Mutating a minibinder against a Rhizophagus clarus peptidase A2 domain-containing protein

The target came from a peptidase A2 domain-containing protein of Rhizophagus clarus: MAQNYQQIISCENSENIMPYIWIWLRDCEGTMHRIKALVDSGCTNTTIGENFVKGLGLRTEKITNPHTVQTGNGPLEITHEIKMLTWFGTHKVDEELIRFEVGLVLTILIGMDIQHGNNWNKESDNGLIRTKYNSEIPLIGSEIYESAYAQYVFK

The starting design was a minibinder of 74 residues: SLMRPVTEEEIKRMSAEEIYEYIKRVGNQLYMFTALFFADEDVLEKVVELLEREGYEDKEIVEVAKELLEGKRR

Predicted complex (target, then binder):
Amino acid sequence: MAQNYQQIISCENSENIMPYIWIWLRDCEGTMHRIKALVDSGCTNTTIGENFVKGLGLRTEKITNPHTVQTGNGPLEITHEIKMLTWFGTHKVDEELIRFEVGLVLTILIGMDIQHGNNWNKESDNGLIRTKYNSEIPLIGSEIYESAYAQYVFK
Amino acid sequence: SLMRPVTEEEIKRMSAEEIYEYIKRVGNQLYMFTALFFADEDVLEKVVELLEREGYEDKEIVEVAKELLEGKRR
Repeated sequence: MAQNYQQIISCENSENIMPYIWIWLRDCEGTMHRIKALVDSGCTNTTIGENFVKGLGLRTEKITNPHTVQTGNGPLEITHEIKMLTWFGTHKVDEELIRFEVGLVLTILIGMDIQHGNNWNKESDNGLIRTKYNSEIPLIGSEIYESAYAQYVFK
Repeated sequence: SLMRPVTEEEIKRMSAEEIYEYIKRVGNQLYMFTALFFADEDVLEKVVELLEREGYEDKEIVEVAKELLEGKRR
């Protein structure tokens, strides 16, 4: 019990240091959505959850060479992708066309494909990620937001 | 009471006062975010001033507007 409580507090403290960032995506009607994404060093390919694809009304395309990833629920075949303009943090000028694999996840995972490709350096003591363009992407605190997007999507 | 979302082109032609009035009337937080996202720096600065001066009730909107303004100033 005491060790589990310390892990729960550490998870809340880890959520304070968990590398969540805000990103902005545009839905099929042109409306901007501010979405919490996890910067995930264990994820090779940047991934968007099916719930976001459906909620944003996004069109996906089949991957030429499907592949399989291992999940907590066993193997999952990745068959679809989407390429979208994506804004990291609130910085309008950092917009970039990003390839997202569509996966069985509840969030958006920024994988090593983006992190390595942009030389992202996590400055945990400063609460930010520094990019190769010397721009700063603030890390979100431990607060779990219900985004306006999630409320809108699930109405 | 709900208004349609403004387009990027429409918001870039609006004054700060028009954007502020839109935010007060639109009733949809995502449409408010969209207007704030596409507002140019000088207009957004005035929108933030209006939001703070009038004590706009939705603190998340005010916080997002300030974050966007800071990002545009870089």

The site lay mostly on the target's strands, which presented nonpolar Trp24, Met32 and Trp87 among Arg26, Gly30, Thr31, His33 and Arg34. Its loops added Glu29, Thr90, His91 and Lys92. The binder met this surface mainly with helices 3 and 5.

Each trial made one mutation in the current lead, meaning the best design up to that point. All structures and outcomes here were predicted by a structural model, and although plausible, none was verified by experiment.

Trial 1 was Phe37→Trp, in the binder's helix 3, and the prediction left the current lead as the better binder by far. The phenylalanine had nestled against the target's Trp24, Met32 and Trp87. With tryptophan, the model found no reliable placement for the binder. Both side chains are aromatic, so the trouble was probably the size or shape of the double ring.

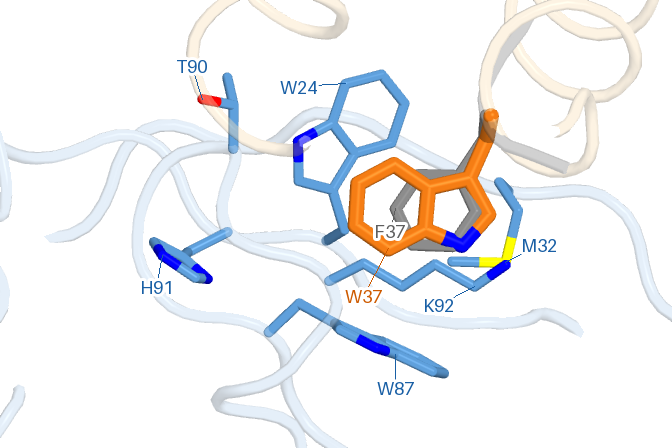
Phe37→Trp is laid onto the earlier pose, with the old side chain in gray, the new one in orange, and target Trp24, Met32, Trp87, Thr90, His91 and Lys92 in blue. Dashes in these pictures mark polar contacts in a single prediction; the discussion ignores those that don't recur across predictions.

For trial 2, Glu8→Leu in helix 1, the computed verdict was far worse. The glutamate had formed a salt bridge with the target's Arg26, and after the swap the binder's position became uncertain. Leucine offers an arginine neither an opposite charge nor a hydrogen bond, which suggested that this pairing helped hold the complex together.

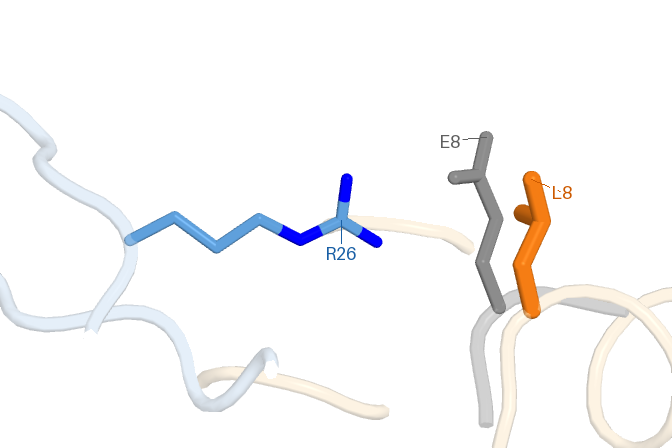
Glu8→Leu is laid onto the earlier pose beside target Arg26.

In trial 3, Glu67→Leu in helix 5 left the design a much weaker predicted binder. Glu67 had made a salt bridge with the target's Arg34 and, through its own backbone, a hydrogen bond to the target's Thr90. The variant had no dependable docking arrangement. Because leucine keeps the same backbone groups, the missing charge was the likelier cause.

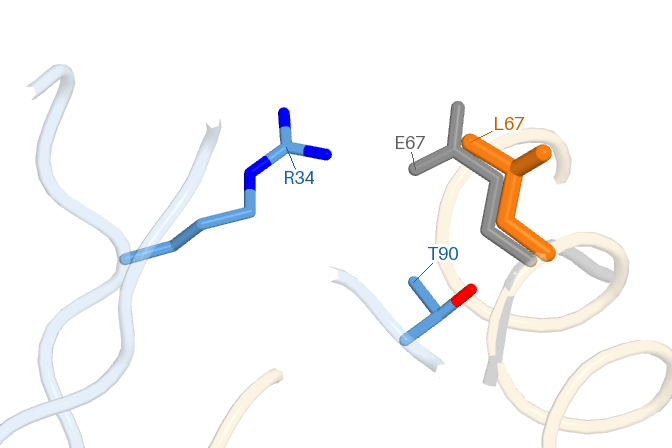
Glu67→Leu is shown with target Arg34 and Thr90.

According to the structural model, Pro5→Asp in trial 4 decreased binding. This position lay in a binder loop, where proline and aspartate alike only grazed the target's Thr31, so the contacts did not explain the loss. One possibility was that a negative charge sat poorly near the target's Glu29.

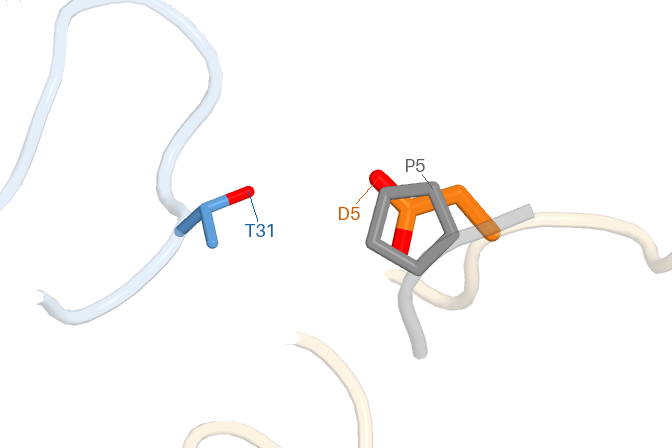
Pro5→Asp appears beside target Thr31.

As for trial 5, Thr34→Asp in helix 3, the design ended up with far worse predicted binding. Threonine had done two jobs at the target's Met32, hydrogen bonding to its backbone and packing against the residue. With aspartate, no convincing complex emerged. Aspartate lacks both the hydroxyl donor and the methyl group, and its charge would probably be costly to bury there.

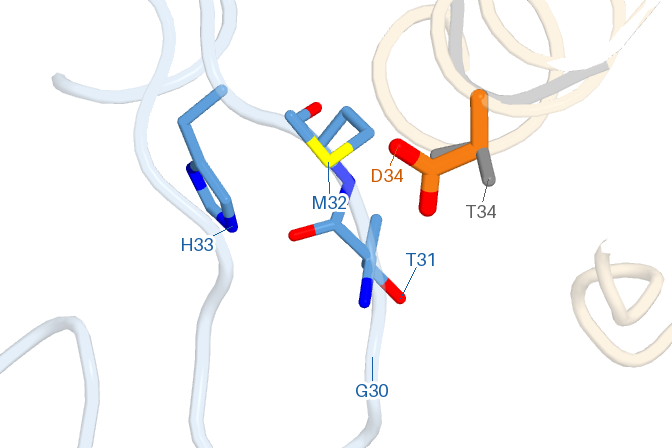
Thr34→Asp is laid onto the earlier pose with target Gly30, Thr31, Met32 and His33.

With Pro5→Lys in trial 6, the current lead was outperformed in predicted binding. Where proline had merely brushed the target's Thr31, lysine reached the target's Glu29, making a salt bridge and a hydrogen bond to its backbone. Taken with the aspartate result, this suggested that a long, positive side chain suited the acidic loop opposite. The variant became the current lead, and Lys5 was carried forward.

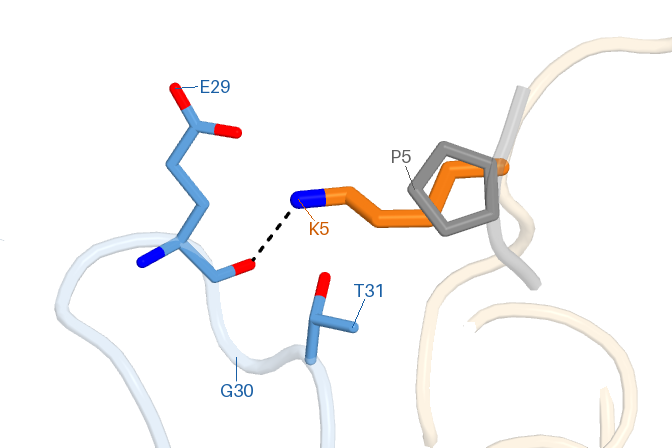
Pro5→Lys is shown with target Glu29, Gly30 and Thr31.

For trial 7, Arg74→Ser at the binder's C-terminus, the computed call was essentially no difference. In the starting design this arginine had engaged the target's His91 and Glu136, but in the current lead it had no lasting partner. Serine only skimmed the target's Lys92. There was apparently little to lose, and the current lead stood.

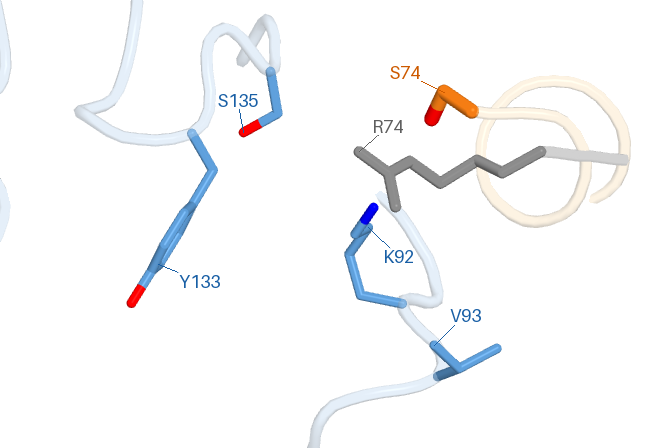
Arg74→Ser is shown with target Lys92, Val93, Tyr133 and Ser135.

In trial 8, Leu30→Asn in helix 3 made the design a stronger predicted binder. Leucine had rested against the target's His33, and asparagine kept that contact while adding a hydrogen bond to the same residue. Histidine can take part in both packing and polar interactions, so an amide of roughly leucine's size was plausibly a fuller match. Asn30 joined Lys5 in the current lead.

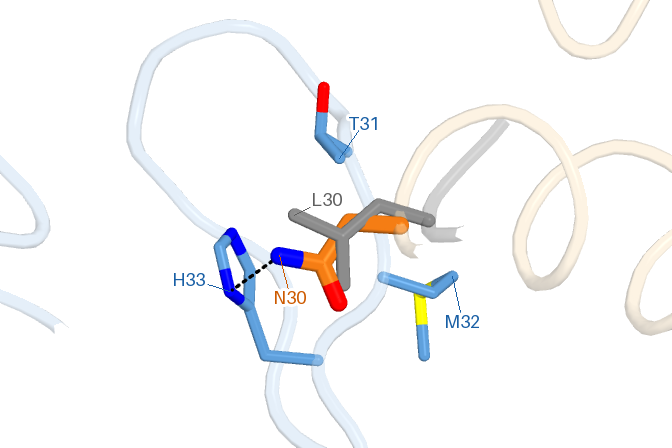
Leu30→Asn appears with target Thr31, Met32 and His33.

According to the model, Arg74→Leu in trial 9 left binding about where it was. The terminal arginine now made glancing contact with the target's Lys92, whereas leucine lay against the target's His91. The binder's Glu67 also gained packing with the target's Thr90. These additions were perhaps too peripheral to matter, and the mutation was not kept.

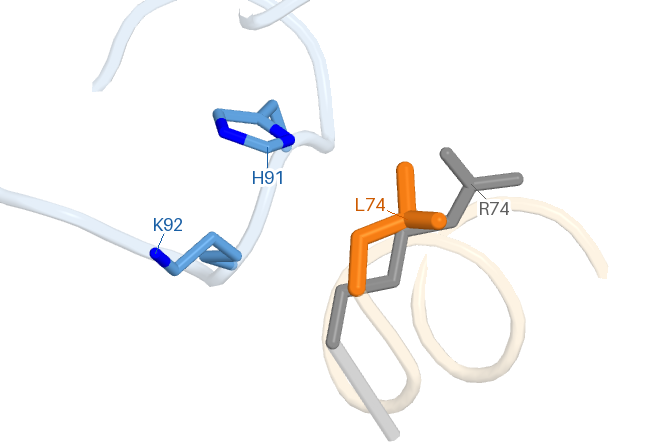
Arg74→Leu is shown with target His91 and Lys92.

As for Thr34→Trp in trial 10, modelled binding ended up far worse. The threonine had still been hydrogen bonded and fitted closely to the target's Met32, and with tryptophan the binder could not be placed with any certainty. A charged replacement and a bulky one had now both fared badly, which pointed to a tight space suited to a small side chain with a hydroxyl.

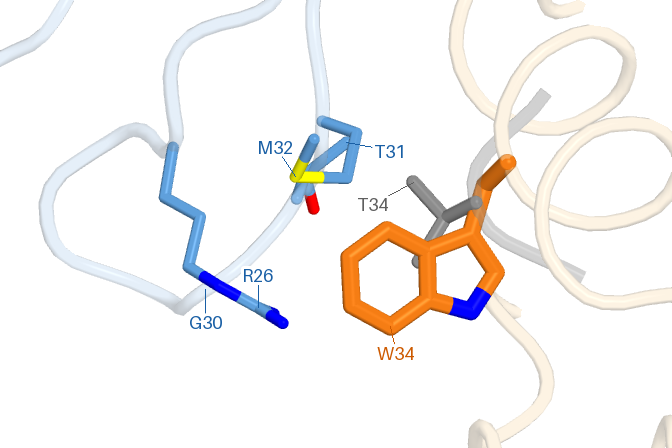
Thr34→Trp is shown with target Arg26, Gly30, Thr31 and Met32.

With Arg74→His in trial 11, the current lead was roughly matched as a predicted binder, and it stayed in place. Arginine's faint contact with the target's Lys92 gave way to a histidine with no persistent partner. Serine, leucine and histidine had all been tolerated, as one would expect of a loose chain end.

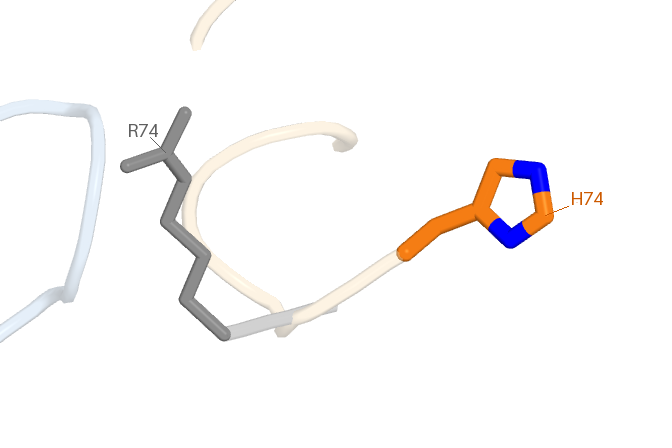
Arg74→His is shown with the old binder laid onto the new pose and no target residue near enough to draw.

For trial 12, Phe33→Leu in helix 3, the predicted verdict was little change. Phenylalanine had leaned on the target's Trp24 and Arg34, while leucine retained only the Trp24 contact. Nonpolar contact with that tryptophan seemed sufficient, with no need for an aromatic ring. The current lead kept Phe33.

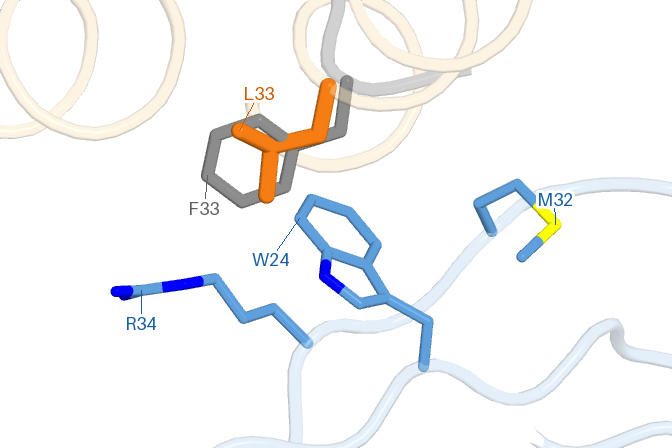
Phe33→Leu appears with target Trp24, Met32 and Arg34.

In trial 13, Val64→Ala in helix 5 left the design about as good a binder in the model. Alanine still met the target's Trp24 and Arg34, as valine had, and the binder's Arg74 gained a hydrogen bond to the backbone of the target's Glu136. Valine's extra carbons apparently contributed little, although the new bond might have masked a small loss. The current lead was unchanged.

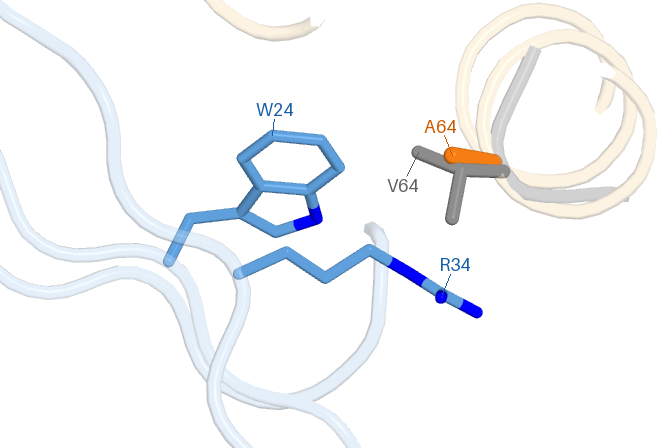
Val64→Ala is shown with target Trp24 and Arg34, with the old binder laid onto the new pose.

According to the structural model, Phe37→Ser in trial 14 greatly decreased binding. The ring's contacts with the target's Trp24, Met32 and Trp87 were replaced by a hydrogen bond from serine to the target's Arg26, and the binder shifted. In the new position, its Gln29 hydrogen bonded to target Arg34, and its Asn30 and Phe33 settled against target Met32.

The shift also cost the binder the salt bridge from Glu8 to target Arg26, the hydrogen bond from Asn30 to target His33, and the packing of Phe33 against target Arg34. The new contacts evidently did not compensate. With both a larger ring and a small polar group disfavored, Phe37 looked like a closely fitted anchor that positioned its neighbors.

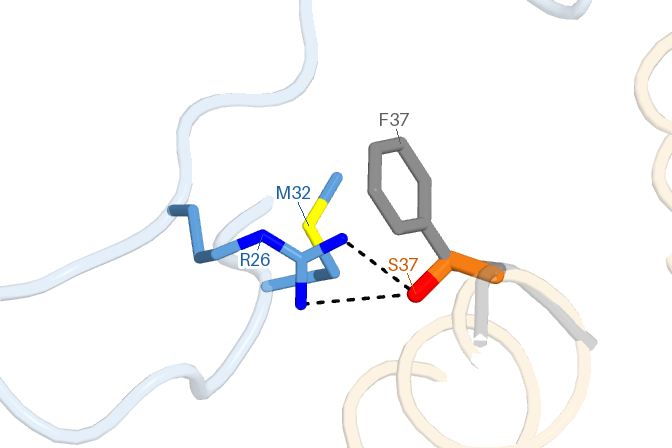
Phe37→Ser is shown with target Arg26 and Met32, with the old binder laid onto the new pose.

As for trial 15, Phe38→Ser in helix 3, the design ended up binding far worse in the prediction. Phenylalanine had covered the target's Arg26 and Met32, whereas serine held no stable contact. Elsewhere, the binder's Lys5 lost its salt bridge with target Glu29, its Thr34 lost packing with target Met32, and its Leu68 parted from target Trp24. Removing this broad nonpolar surface seemed to loosen the interface well beyond the mutation.

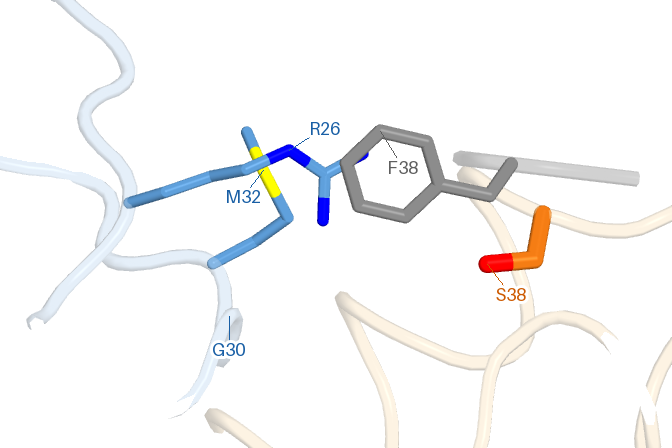
Phe38→Ser appears with target Arg26, Gly30 and Met32.

With Leu68→Gln in helix 5, trial 16 produced a design expected to bind about as well as the current lead. Leucine had touched the target's Trp24. Glutamine instead lay against the target's Thr90 and hydrogen bonded to the backbone of target Gly89, while the binder's Arg74 gained a salt bridge with target Asp94. It looked like an even trade of nonpolar contact for polar ones, and it was not adopted.

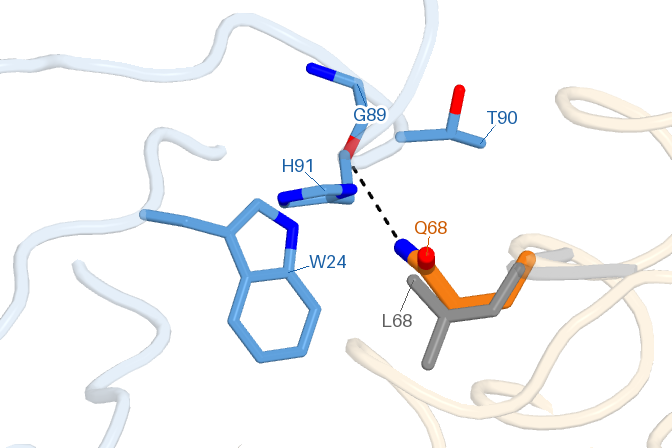
Leu68→Gln is shown with target Trp24, Gly89, Thr90 and His91.

The best design overall carried Pro5→Lys + Leu30→Asn, and was predicted to bind far better than the start, with a confidently modelled interface: SLMRKVTEEEIKRMSAEEIYEYIKRVGNQNYMFTALFFADEDVLEKVVELLEREGYEDKEIVEVAKELLEGKRR

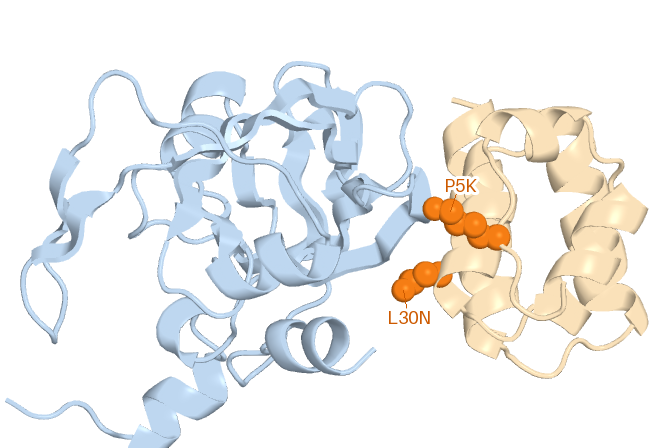
The whole final complex is shown with the target in pale blue, the binder in pale orange, and the side chains from Pro5→Lys + Leu30→Asn as orange spheres.

So what did this target want from a binder? At the center, the predictions favored phenylalanine at binder position 37, against the target's Trp24, Met32 and Trp87, and another at 38, over the target's Arg26 and Met32. Beside them they favored threonine at 34, compact and able to hydrogen bond to the backbone of that same methionine.

Around this core, they favored complementary charges and hydrogen bonds. That meant binder glutamates at 8 and 67 for the target's Arg26 and Arg34, lysine at 5 for the target's Glu29, and asparagine at 30 for the target's His33. Other binder positions were more forgiving when changed singly: 33 accepted leucine, 64 alanine, 68 glutamine, and 74 every replacement tried, though none brought a predicted gain.

The predictions argued against enlarging the binder's Phe37, shrinking either central phenylalanine to serine, putting negative charge or bulk at 34, replacing Glu8 or Glu67 with a nonpolar residue, and placing an acid at 5. They favored leaving the fitted core intact and giving the target's nearby polar residues well-matched partners.